# Side chains at the interface of a minibinder and a peptidylprolyl isomerase

The target was a peptidylprolyl isomerase from Entamoeba.

Target sequence: MMEIQCIEESKGQIISEGMEIKIHYSIQSSLTKEENEVQFVIGEGSILPFIEKFVINKRIGEKYQIITKGKEIFGEEGFGERIKSEEEVKVIIKILEGKEIKKPKEFEESIKEIIKTKEKGKEKINKKEYKEAIELYQECAAELHNLIDNINYQKYNEEIKKQLSLIHSNMALCWLKLENWNETKQQSEEVLKFDPTNVKALYRIGVVLNKKEQYSLALNYLKKAMTLAEQDGLIRKEYNFAANNINKTTKK

Starting binder sequence: MRQEERILAKLNEALGEGEEAALRMYVEILKEYPYLSEPKKRLLIFLIMMYFRINEEEFERKVEEVKQ

All structures and outcomes here were predicted by computation, and none was measured.

## Helix 3 and its flanking loops

The first mutant modified the binder through A9V/R42E/Y51F, and its predicted affinity fell sharply. Binder Arg42 had hydrogen-bonded to the backbone of target Glu44, and binder Tyr51 to that of target Glu81. A new negative charge near Glu44 or the missing tyrosine hydroxyl could have hurt, but the mutant could not be placed reliably on the target, so neither idea could be checked.

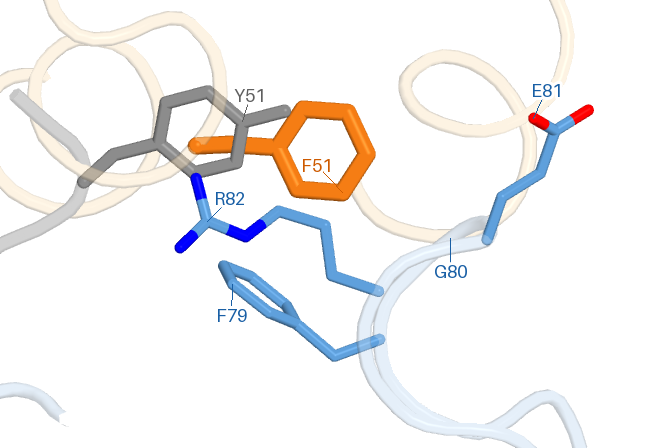
Y51F beside target Phe79, Gly80, Glu81 and Arg82, with the old side chain gray, the new one orange and target residues blue. Dashes in these pictures mark polar contacts in a single prediction; only those that persist from model to model count as bonds in the text.

With P39G/V63L/Q68R applied, predicted binding was maintained, and the parent sequence was kept. Binder Pro39 had rested against target Asp149, whereas glycine only grazed target Glu44 and Gly45. Contacts gained elsewhere, including a salt bridge from binder Arg42 to target Glu44, may have compensated. Binder positions 63 and 68 never engaged the target consistently.

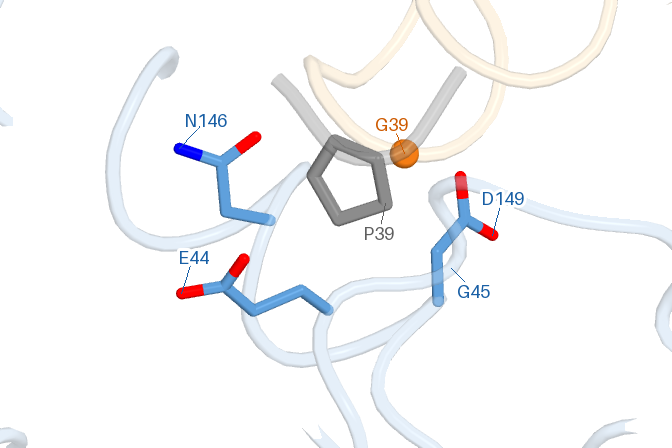
P39G with target Glu44, Gly45, Asn146 and Asp149.

Following Y35F/F46Y/Y51R, the modelled complex was far less stable, and no dependable binding position emerged. Binder Tyr35 had lain against target His145 and His168, binder Phe46 against target Ile47 and Leu48, and binder Tyr51 against target Phe79. All three aromatic sites changed together, so none could be blamed alone.

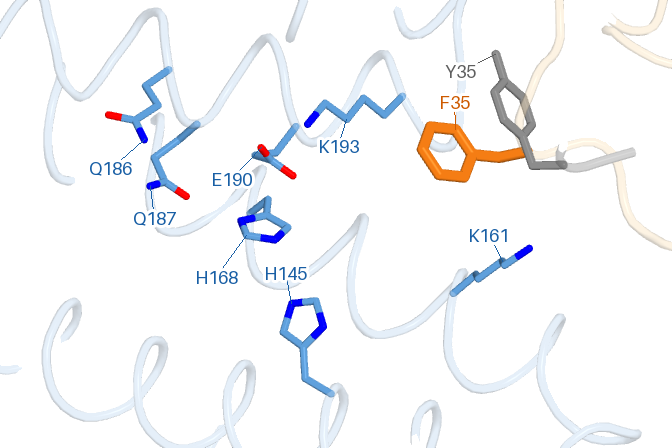
Y35F with target residues including His145, His168, Gln187 and Glu190.

The interface after F46Q was predicted to be far more stable, and this mutant became the parent sequence. Where binder Phe46 had pressed on target Ile47 and Leu48, glutamine lightly met target Asn36, Val38, Ser46 and Ile47. Binder Asn12 also gained a hydrogen bond to the backbone of target Phe74. A flexible amide may have suited this partly polar patch better than a bulky ring, letting the binder settle differently.

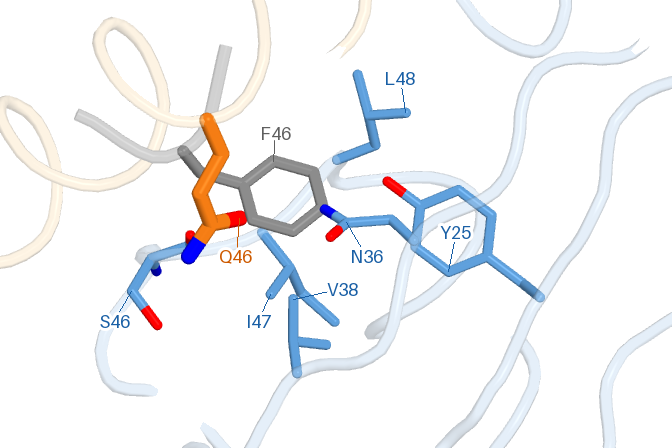
F46Q among target Tyr25, Asn36, Val38, Ser46, Ile47 and Leu48.

With Q46N/Y51W/R53F introduced, computed affinity fell steeply. Binder Asn46 hydrogen-bonded to the backbone of target Ser46, but binder Trp51 lacked the bond to target Glu81, and binder Phe53 replaced a salt bridge to target Glu34 with packing. The binder also shifted, and its Asn12 lost hydrogen bonds. The added packing apparently could not make up for these polar losses.

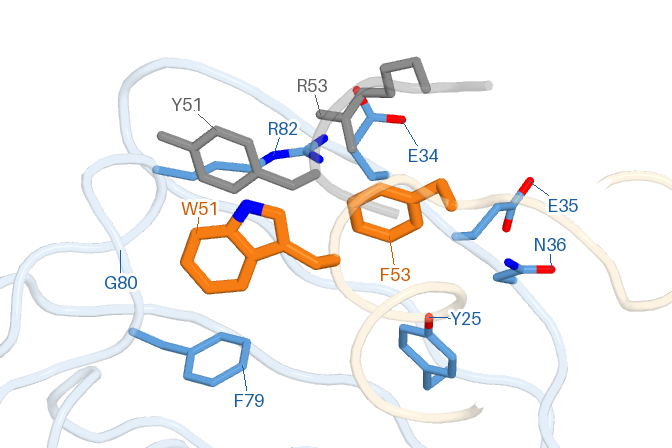
Y51W/R53F with target residues including Tyr25, Glu34, Phe79 and Arg82.

Comparing G16S/Y35I/Q46M with the parent sequence, the predicted advantage went to the parent. Binder Tyr35 had packed against target His145, His168 and Glu190 and hydrogen-bonded to target Gln187, while isoleucine merely brushed target Phe194 and Asp195. Binder Ser16 leaned on target Gly80, and binder Met46 made only faint contact. Vacating the tyrosine's site was a plausible cost, though it was not tested separately.

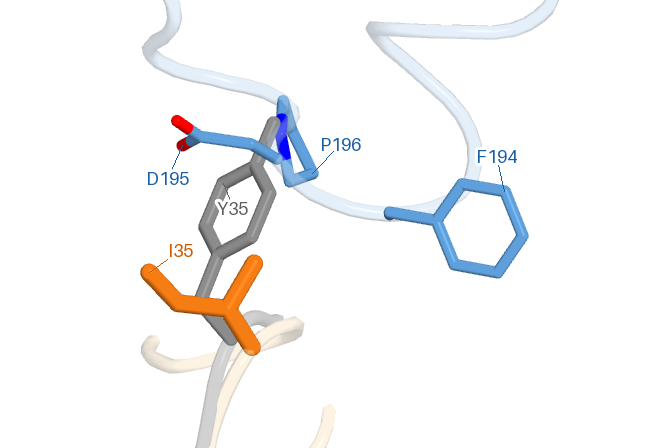
Y35I near target Phe194, Asp195 and Pro196, with the old binder laid onto the new pose.

It was through Q46Y/M50Q/R53G that the binder was next modified, and its expected affinity fell. Binder Tyr46 hydrogen-bonded to target Asn36. However, binder Gln50 gave up methionine's packing against target Glu34 and Phe79, and binder Gly53 could form no salt bridge. Those losses at the end of helix 3 may have outweighed the new bond.

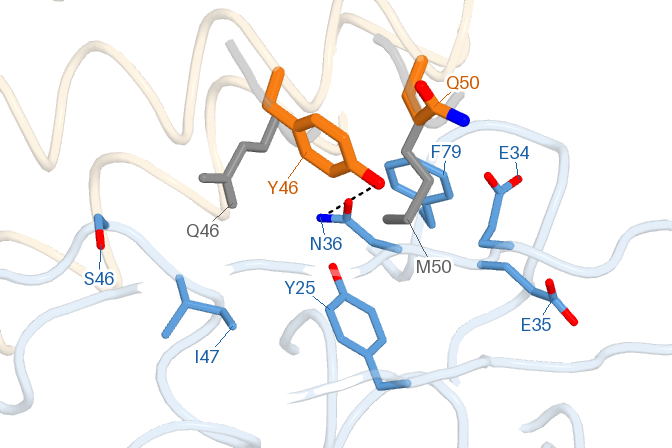
Q46Y/M50Q with target residues including Glu34, Asn36 and Phe79.

## Helix 1 and the target loop around Gly78

With N12L/E13K/R42S applied, predicted binding was enhanced, and all three swaps were carried forward. Binder Leu12 packed against target Phe74 in place of asparagine's hydrogen bonds, and binder Ser42 gave up a salt bridge to target Glu44. Binder Glu13 had sat near the likewise negative target Glu77, whereas lysine packed against it. Relief of that repulsion was one reasonable explanation.

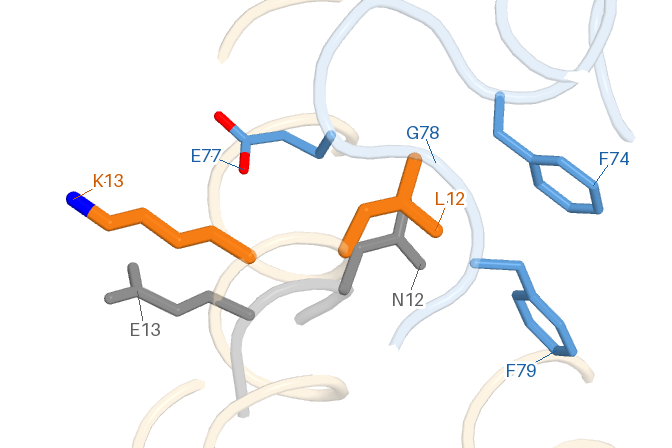
N12L/E13K beside target Phe74, Glu77, Gly78 and Phe79.

Following the reversal L12N, the modelled complex was about equally stable, so the parent sequence kept leucine. Binder Asn12 again hydrogen-bonded to the target backbone at Phe74, Gly78 and Gly80. Polar bonding and nonpolar packing seemed interchangeable here, which suggested that the preceding gain came from E13K, R42S or both.

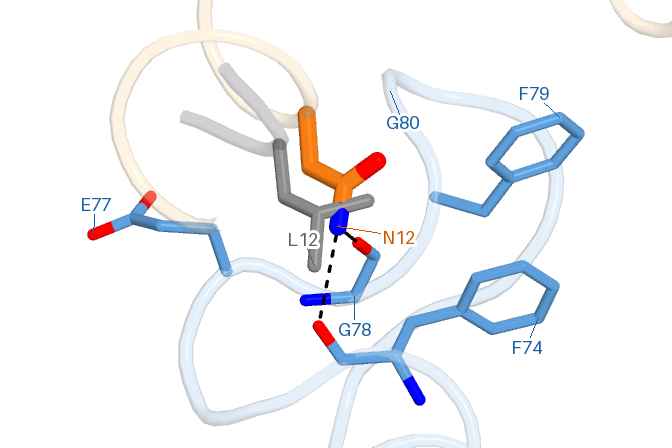
L12N with target Phe74 and Glu77 to Gly80.

The interface after L8G/L12A/R53M was computed to be far less stable. Binder Gly8 lost a light contact with target Pro49, binder Ala12 met target Glu77 instead of Phe74, and binder Met53 lacked the salt bridge to target Glu34. Reduced nonpolar surface, the missing charge and glycine's tendency to loosen helices could each have contributed.

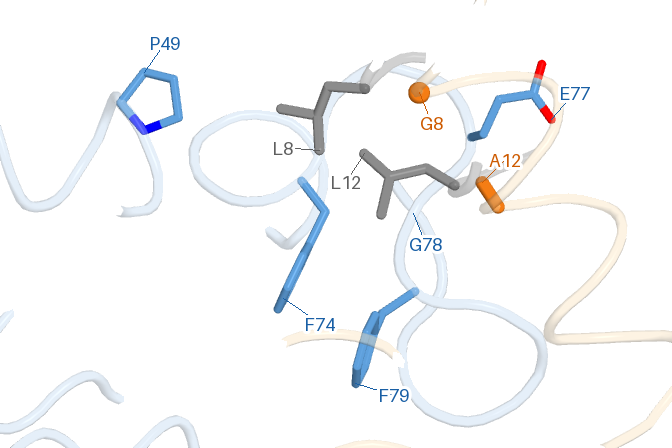
L8G/L12A with target residues including Pro49, Phe74 and Glu77.

## The binder's amino terminus and the target surface around Pro49 and Phe79

With R2T/E4Q/L12N introduced, predicted affinity rose, giving a new parent sequence. Binder Thr2 traded a salt bridge with target Asp149 for packing. Binder Gln4 reached target Pro49, and the backbones of binder Gln3 and Gln4 both hydrogen-bonded to Asp149. Binder Asn12 regained its hydrogen bonds, but L12N alone had been neutral, so the gain probably required at least one of the other swaps. Removing the charge of binder Glu4 may have eased the approach to the target's aspartate.

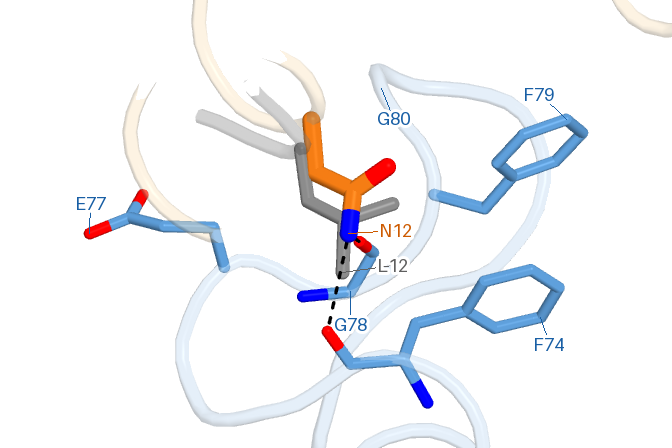
L12N against target Phe74, Glu77, Gly78, Phe79 and Gly80.

Q3E against the parent sequence was a tie in predicted binding, and the swap was not kept. Binder Glu3 lost glutamine's packing against target Phe194 but retained the hydrogen bond to target Asp149. That bond came from the binder's backbone, which may explain the tolerance.

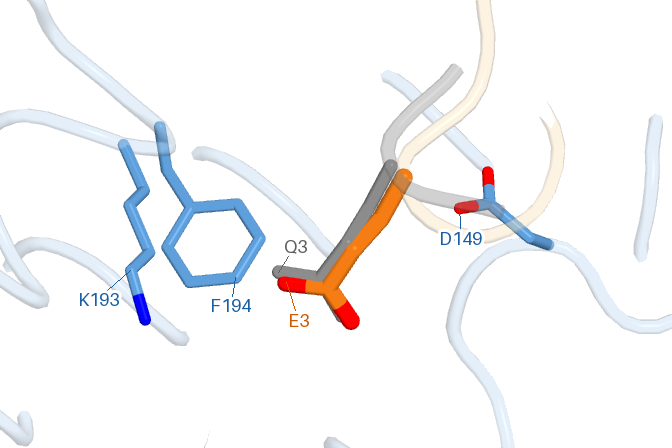
Q3E near target Asp149, Lys193 and Phe194.

The binder was then modified through A9Y/L15I/R53N, and its computed affinity fell. Binder Tyr9 gained a hydrogen bond to target Glu77, but binder Ile15 only skimmed target Phe79, where leucine had packed. Binder Asn53 lost both arginine's salt bridge to target Glu34 and its bond to the backbone of target Lys33. A short, neutral side chain probably could not do the work of a long, charged one.

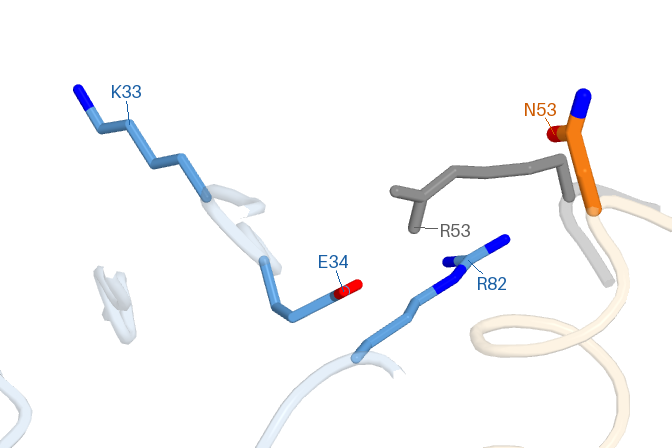
R53N with target Lys33, Glu34 and Arg82.

With L8K applied, binding was predicted to be reduced. Binder Leu8 had rested on target Pro49, whereas lysine made only glancing contacts with target Leu48, Pro49, Ile73 and Phe74. Binder Gln4 lost its packing on that proline too. This single swap suggested that the nonpolar patch accommodated a charged side chain poorly.

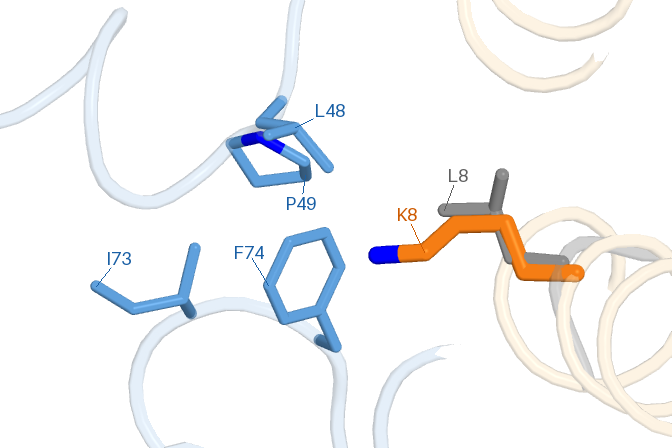
L8K among target Leu48, Pro49, Ile73 and Phe74.

Following L47I, the modelled complex was about as stable as before, and leucine stayed. Binder Ile47 touched target Leu48 and Phe79 more lightly than leucine had, while binder Arg6 gained a hydrogen bond to the backbone of target Lys193. Keeping a nonpolar side chain of the same size appeared sufficient.

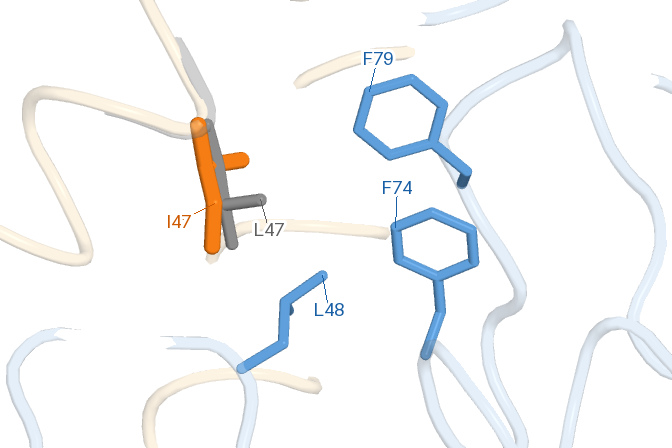
L47I beside target Leu48, Phe74 and Phe79.

The interface after Q4L was expected to be about as stable as that of the parent sequence, which was retained. Binder Leu4 lost glutamine's packing against target Pro49 and Asp149 but kept the backbone hydrogen bond to the latter. This fitted the idea that binder position 4 mainly needed to avoid a negative charge.

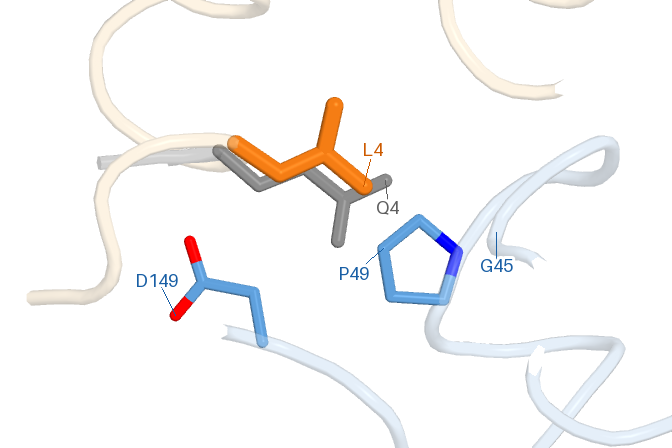
Q4L with target Gly45, Pro49 and Asp149.

## The whole interface

The best design carried R2T/E4Q/E13K/R42S/F46Q and was predicted to bind far better than the starting binder, with a confidently modelled interface.

Final binder sequence: MTQQERILAKLNKALGEGEEAALRMYVEILKEYPYLSEPKKSLLIQLIMMYFRINEEEFERKVEEVKQ

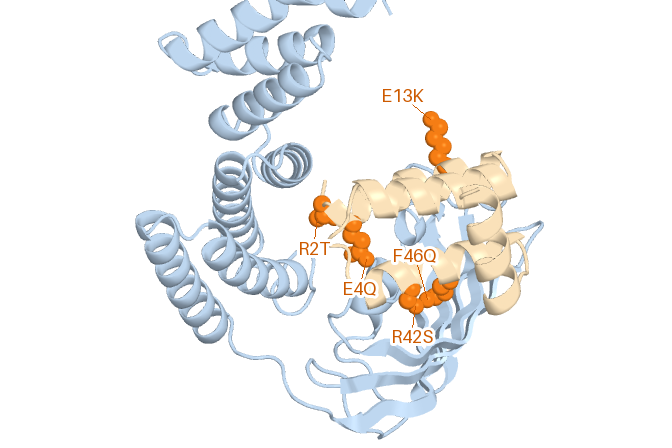
The final complex, with the target pale blue, the binder pale orange and side chains that differ from the start shown as orange spheres.

The predictions most clearly favored glutamine over phenylalanine at binder position 46, where the final model had it hydrogen-bonded to target Asn36 and the backbone of target Ser46. Asparagine, methionine and tyrosine appeared there only in poorer mutants that also carried other swaps. A second single swap supported leucine over lysine at binder position 8, against target Pro49.

On the less direct evidence of combined swaps, the predictions favored uncharged residues at binder positions 2 and 4 near target Asp149, and binder Lys13 beside target Glu77. They also favored keeping binder Tyr35 against the target's histidines, binder Leu15, Met50 and Tyr51 around target Phe79, and binder Arg53 paired with target Glu34. Every mutant that replaced Tyr35, Tyr51 or Arg53 fared worse. Binder position 12 accepted asparagine or leucine, and position 47 leucine or isoleucine.

Overall, the predictions argued against putting acidic side chains next to the target's acids, placing charge on its nonpolar patch, or trimming away the side chains that packed and paired with it.